Researcher: The target is signal recognition particle 19 kDa protein from Nematostella vectensis: MAVYLSDDPASKDRWVTVYPAYLNSRRTVCQGRRVPKAKAVDNPTVSEIRDICTSQNLSCELENNKFYPKESAKDVVCKGRVRIQLKNSDGTPVNADIPNRKALFCFLGEMIPKLKTRQTKTGQSDGNSSQQQAAASKKKKGKKAKGK

The starting minibinder has 94 residues: SRELRRIIREFRRRVAALRRAFEAGRDVDFEIDNLFMEMVDEHGGRAIRRGGRRLERRSDRIIEREINAPESDFEENSAIAREIIDLLEDIARQ

Predicted complex (target, then binder):
Amino acid sequence: MAVYLSDDPASKDRWVTVYPAYLNSRRTVCQGRRVPKAKAVDNPTVSEIRDICTSQNLSCELENNKFYPKESAKDVVCKGRVRIQLKNSDGTPVNADIPNRKALFCFLGEMIPKLKTRQTKTGQSDGNSSQQQAAASKKKKGKKAKGK
Amino acid sequence: SRELRRIIREFRRRVAALRRAFEAGRDVDFEIDNLFMEMVDEHGGRAIRRGGRRLERRSDRIIEREINAPESDFEENSAIAREIIDLLEDIARQ
Repeated sequence: MAVYLSDDPASKDRWVTVYPAYLNSRRTVCQGRRVPKAKAVDNPTVSEIRDICTSQNLSCELENNKFYPKESAKDVVCKGRVRIQLKNSDGTPVNADIPNRKALFCFLGEMIPKLKTRQTKTGQSDGNSSQQQAAASKKKKGKKAKGK
Repeated sequence: SRELRRIIREFRRRVAALRRAFEAGRDVDFEIDNLFMEMVDEHGGRAIRRGGRRLERRSDRIIEREINAPESDFEENSAIAREIIDLLEDIARQ
């Protein structure tokens, strides 16, 4: 019965939801952006959001099959969401530098461009993760085919 | 539908509790944020649209104010919180 919300700020019922659209510089506020455009990121992904959260010891849950509810196009660019714990049971922030939703969104926008996957090829930070599919040849190299 | 009616009833209860806590001077920022985003983005874009274009534009203006407000501007952030609660109450009355 999901009708009753826990009083515990740390419970999953109280976790903060982040959709990629919240952080996407290609979106207007009406289309879902929830940070200033200067702090937004080009086509962020749920994997990137999760990676930042993990690096900050924030418990989170990635839900790959949830769309931003107002998403009209159902494009894969906006697919998924991340549920993130911001508060401990006593109401204090899990991370003192990220005490609320606004701080979380802005922090994510700041840190995603600093991810190694975005730093290796400038200008490939757009939705062209399909270049990462071309880099699927990395899997061939990763088999130690030339190991000695 | 039965699930939607339950969500609306729970929303109305949370908004009433939120107003009471706000008037009592208690810190309500976390619950304001949760209810607002939940109503605007998850359950309730539909509820806002049912309130007409005026309500939709109002919510967009509040969001724009919030994302652009400096954290140090306590008067502006207080005014934004009040507008959010007023909006939530207007939605709850629908």

Where do they meet?

Modeller: Binder helix 2 lies against target Arg14, Tyr22, Arg34, Tyr68 and Arg101, while helix 3 reaches target Val29, Arg34 to Pro36, and Lys102. Every structure and effect on binding here comes from computation, not experiment.

Researcher: How would you categorise the combined binder substitutions A69V, P70H and E71Y?

Modeller: Affinity-enhancing, by prediction, so this candidate becomes the running best. Binder Tyr71 rests against target Asn100, which the glutamate only grazed. Position 69 keeps its backbone hydrogen bond to target Lys102, and position 70 still has no steady partner. The pose shifts, and binder Glu66 gains a salt bridge to target Lys102. No single substitution can take the credit.

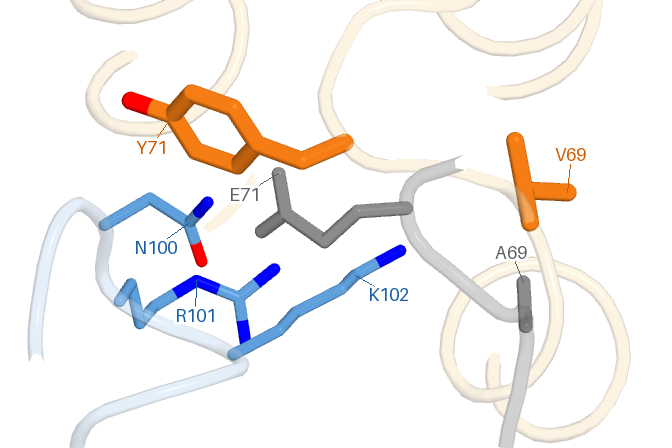
E71Y and A69V near target Asn100, Arg101 and Lys102, with old side chains gray, new ones orange and target residues blue. Dashes in these pictures mark polar contacts in a single prediction; the text follows the consensus of the predictions, so the two can differ.

Researcher: How do F30Y, I48Q and E66Y affect recognition?

Modeller: Predicted recognition suffers, and the running best stands. Binder Tyr66 loses the glutamate's salt bridges to target Arg101 and Lys102, a plausible cause. Position 30 trades target Lys87 for target Arg14, and position 48 has no steady contact either way.

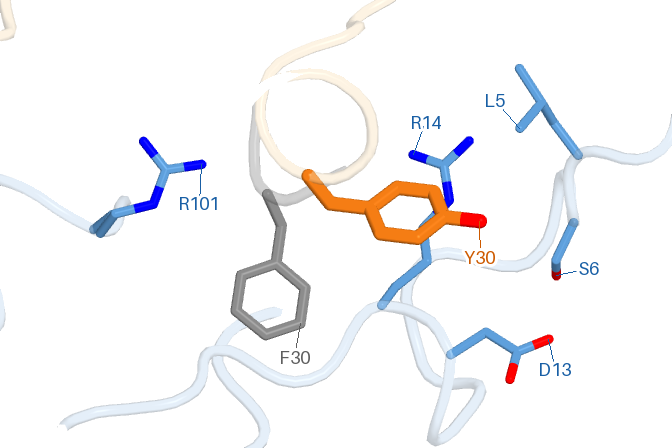
F30Y with target Asp13, Arg14 and Arg101.

Researcher: Do F30Y, E66Y and V69A make a better or a worse binder?

Modeller: A worse one, as modelled, so they are dropped. The pose moves, binder positions 66 and 69 both let go of target Lys102, and binder Tyr30 meets target Asn100. Again, the salt bridges from position 66 disappear.

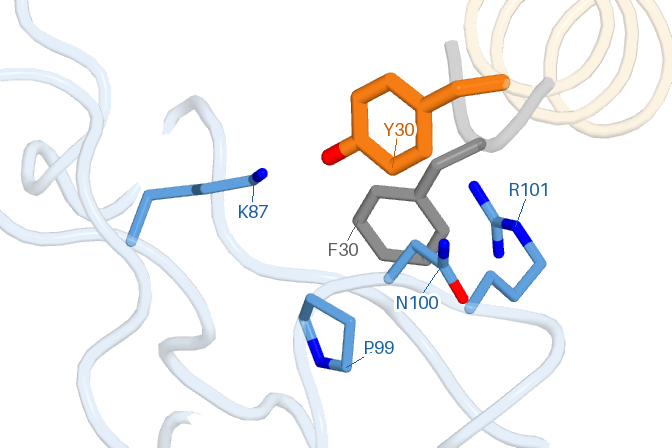
F30Y with target Lys87, Pro99, Asn100 and Arg101.

Researcher: Do L18V, E56D and E64D weaken binding?

Modeller: Yes, predicted binding falls sharply, and they are discarded. Beforehand, binder Glu64 touches target Val29, binder Glu56 brushes target Cys30, and binder Leu18 has no steady target contact. The candidate cannot be placed reliably, so there are no new contacts to explain it.

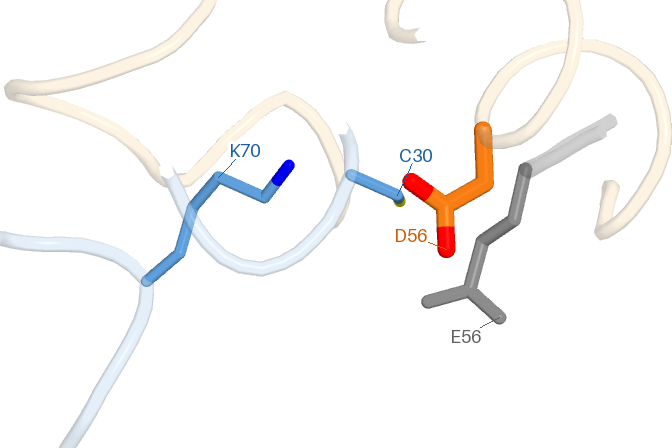
E56D overlaid on the earlier pose, with target Cys30 and Lys70.

Researcher: Is E66Y alone going to bind worse?

Modeller: Yes, it is expected to, so binder Glu66 stays. Tyrosine keeps the backbone hydrogen bond to target Lys102 but forfeits the salt bridges to that lysine and target Arg101, and the pose shifts. This basic patch apparently prefers a negative charge to a ring.

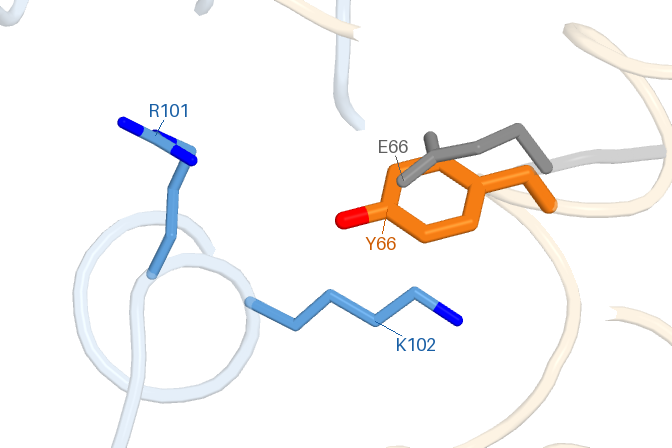
E66Y beside target Arg101 and Lys102.

Researcher: Does the D41M candidate lose affinity?

Modeller: Yes, the computed loss is large, and binder Asp41 is retained. Its carboxylate hydrogen-bonds to target Tyr22 and Tyr68 and pairs with target Arg34. Methionine lies against those tyrosines and target Gly32, but nonpolar contact seems a poor replacement for that polar network.

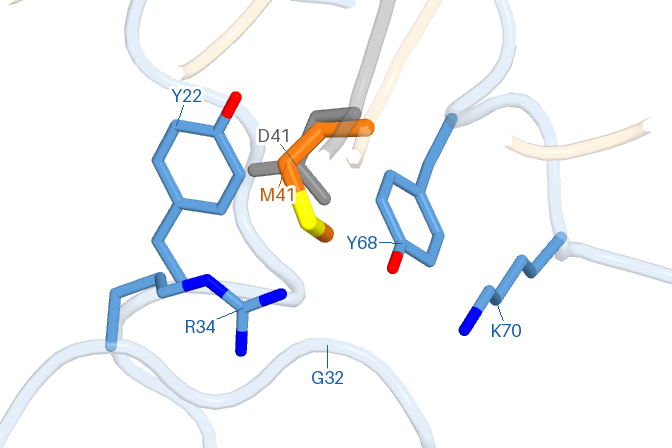
D41M among target Tyr22, Gly32, Arg34 and Tyr68.

Researcher: Which category does D60E fall into?

Modeller: It is predicted to enhance affinity and joins the running best. Aspartate touches target Cys30, while glutamate also reaches target Val29, probably thanks to its extra methylene. Elsewhere, binder Glu31 regains a salt bridge with target Arg14, although binder Glu42 loses a hydrogen bond to target Tyr19.

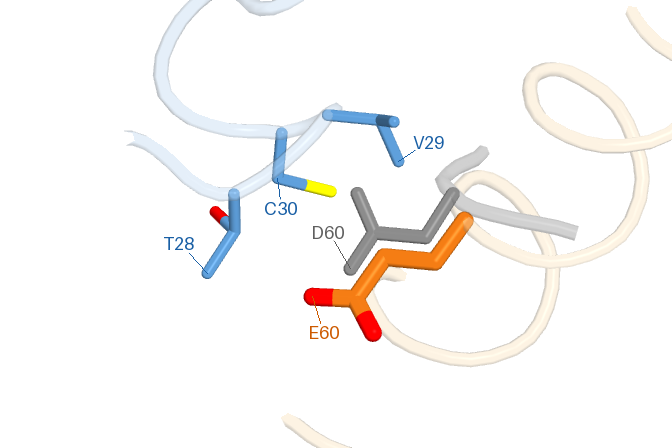
D60E beside target Thr28, Val29 and Cys30.

Researcher: What does R14L do to recognition?

Modeller: Modelled recognition suffers badly, so the binder keeps its own Arg14, in helix 1. Arginine touches target Val3, whereas leucine meets target Leu5. The pose shifts and binder Met37 loses target Tyr22, suggesting a cost beyond the substituted position.

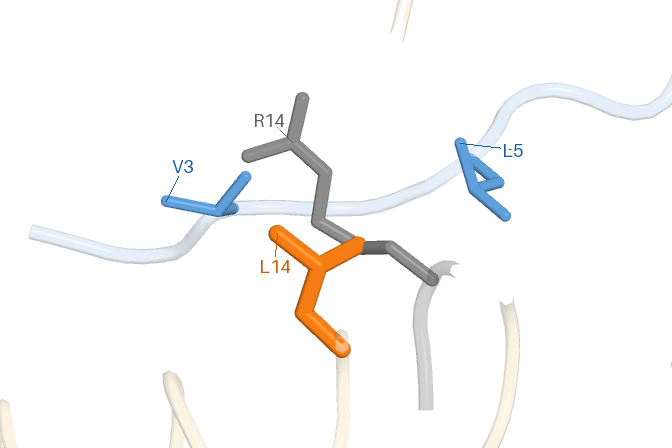
Binder R14L with target Val3 and Leu5.

Researcher: Is the binder better or worse with R46K, E56F and E64P?

Modeller: Far worse in the prediction, with no trustworthy pose, and none is kept. In the running best, binder Glu56 and Glu64 touch target Cys30 and Val29 respectively, while binder Arg46 has no steady partner. Proline may disrupt helix 3, but its effect is not isolated.

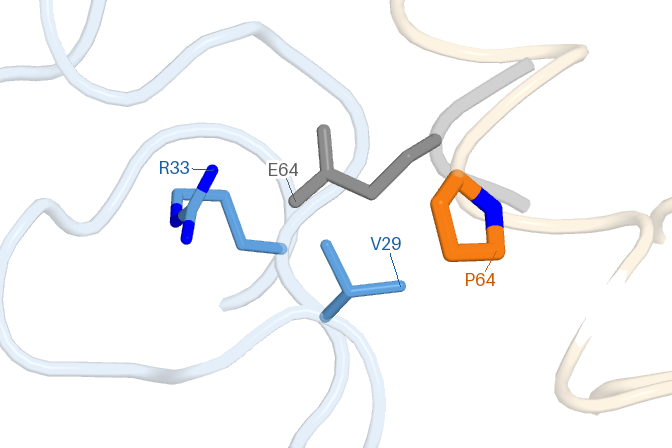
E64P with target Val29 and Arg33.

Researcher: Do E56R, E60A and I63L weaken binding?

Modeller: Yes, severely by prediction, so the running best is unchanged. The original side chains together cover target Val29, Cys30 and Arg34, and the candidate finds no dependable placement. Removing acids and adding arginine near a basic surface may contribute.

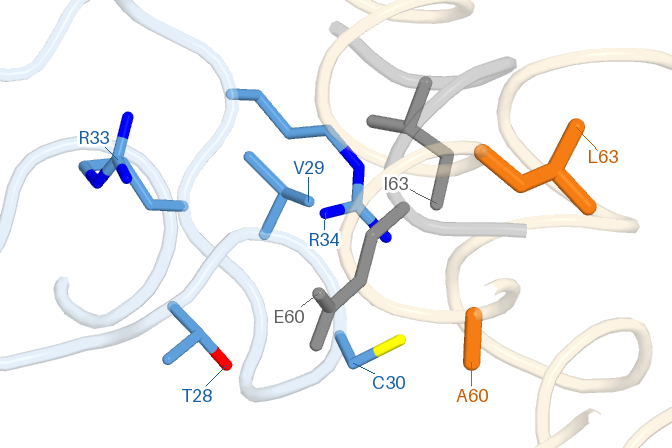
I63L and E60A overlaid on the earlier pose, with target Val29, Cys30, Arg33 and Arg34.

Researcher: Will M37N bind worse?

Modeller: Yes, it is expected to bind far worse, and binder Met37 stays. Methionine nestles among target Tyr22, Arg34 and Arg101, while the shorter, polar asparagine only hydrogen-bonds to the last. Binder Asp41 also loses its hydrogen bond to target Tyr22. The spot seems to need nonpolar bulk.

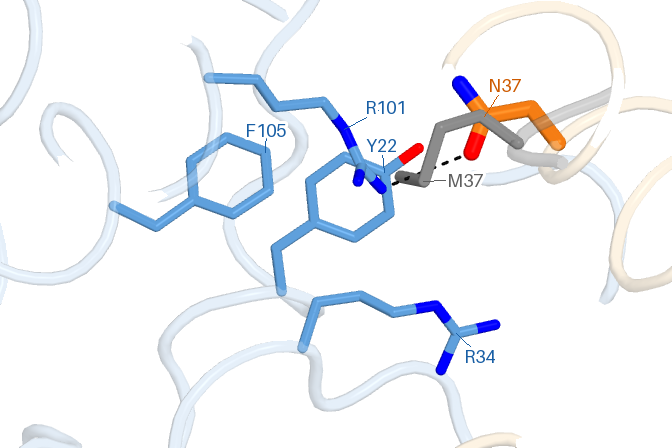
M37N among target Tyr22, Arg34, Arg101 and Phe105.

Researcher: Does R14N cost affinity?

Modeller: Yes, much predicted affinity is lost, and it is set aside. Asparagine gives up target Val3, the pose shifts, and binder Met37 loses target Arg34. Since leucine also fares badly, arginine's length or charge may help hold the binder's orientation.

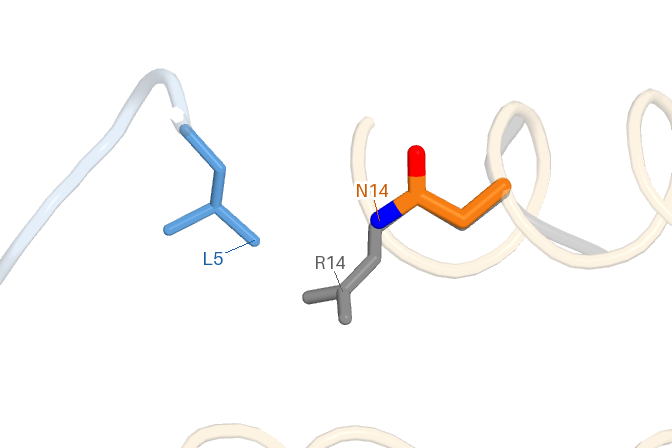
Binder R14N with target Leu5.

Researcher: How would you classify E60Y?

Modeller: Strongly affinity-reducing, as computed, so binder Glu60 remains. Tyrosine keeps target Cys30 and hydrogen-bonds to target Lys70, but loses target Val29 as the pose moves. Its bulk or missing charge may be responsible.

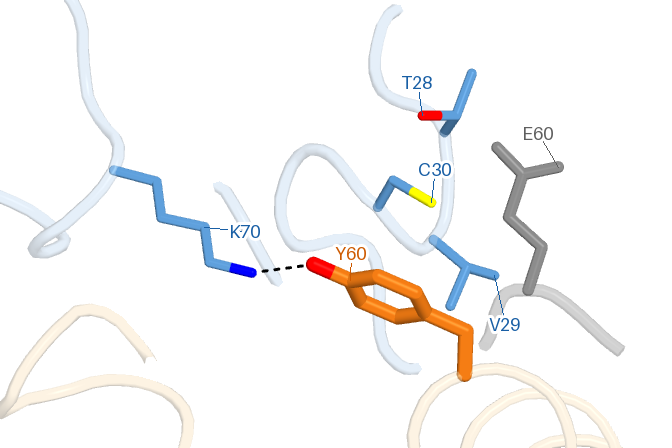
E60Y with target Val29, Cys30 and Lys70.

Researcher: How does recognition respond to V40L?

Modeller: Predicted recognition improves, giving a new running best. Valine's backbone hydrogen bond to target Lys70 gives way to leucine lying against target Arg34, plausibly through its longer reach. Binder Met37 gains target Phe105, binder Ser59 meets target Val29, and binder Glu60 exchanges target Cys30 for a salt bridge with target Arg33.

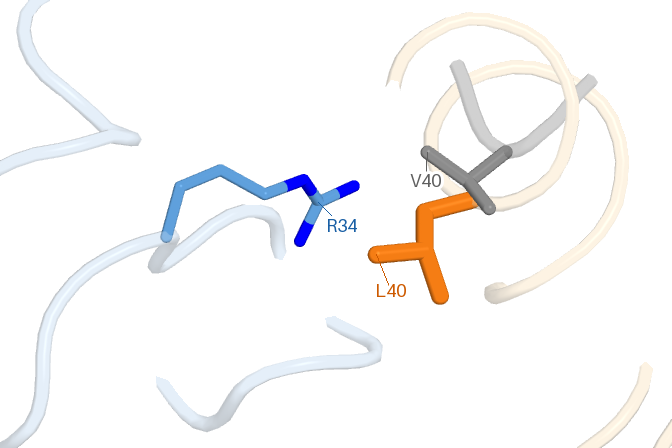
V40L beside target Arg34.

Researcher: Does S59I make a better or a worse binder?

Modeller: A much worse one, as modelled, so serine stays. Isoleucine loses serine's contact with target Val29, the pose shifts, and binder Glu60 parts from target Arg33. A bulky, branched side chain may not fit there.

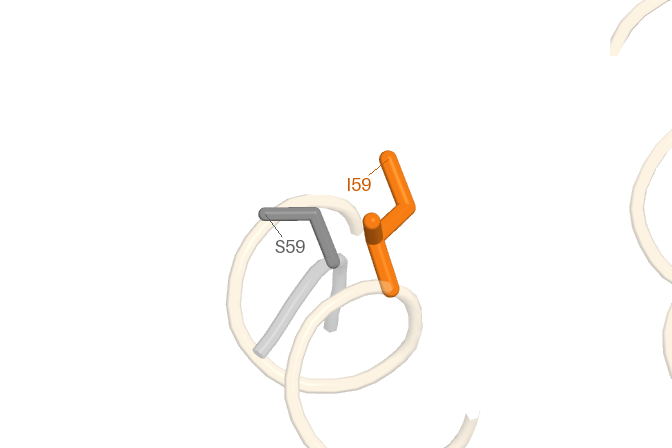
S59I, with no target residue near enough to draw.

Researcher: Does E56R alone weaken binding?

Modeller: Yes, predicted binding drops steeply, with no reliable pose, and it is not kept. Binder Glu56 only skims target Thr28, Val29 and Cys30, so contacts do not explain this. Charge repulsion is one possibility.

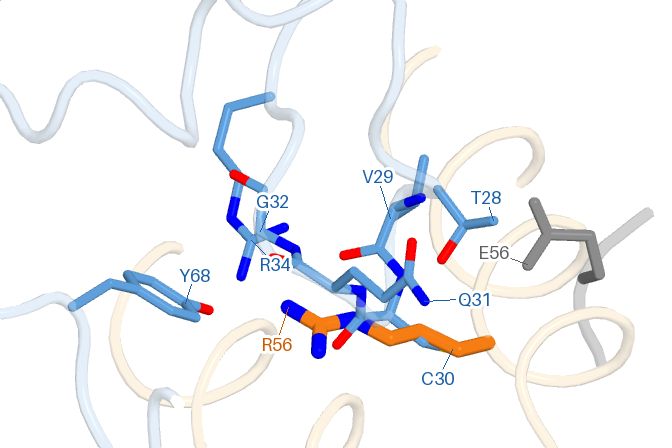
E56R overlaid on the earlier pose, with target Thr28, Val29, Cys30 and Arg34.

Researcher: Which design is best overall?

Modeller: The one carrying V40L, D60E, A69V, P70H and E71Y, which has a confidently modelled interface and is predicted to bind far better than the start: SRELRRIIREFRRRVAALRRAFEAGRDVDFEIDNLFMEMLDEHGGRAIRRGGRRLERRSERIIEREINVHYSDFEENSAIAREIIDLLEDIARQ

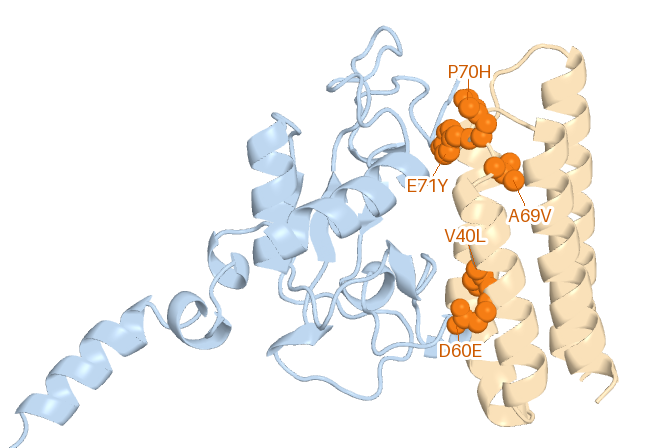
The final complex, target pale blue and binder pale orange, with side chains that differ from the start as orange spheres.

Researcher: What does this target want from a binder?

Modeller: The predictions favor acids facing its basic residues: binder Asp41 at target Arg34 and the nearby tyrosines, binder Glu60 at target Arg33, and binder Glu66 at target Arg101 and Lys102. They also favor nonpolar packing from binder Met37 and Leu40. Binder Ile63, Ile67 and Tyr71 extend the contact, though their separate contributions are untested.

On the binder, they favor keeping Arg14, Glu56 and the small Ser59 despite their modest contacts, and avoiding tyrosine at 60 or 66, methionine at 41, and a short polar side chain at 37.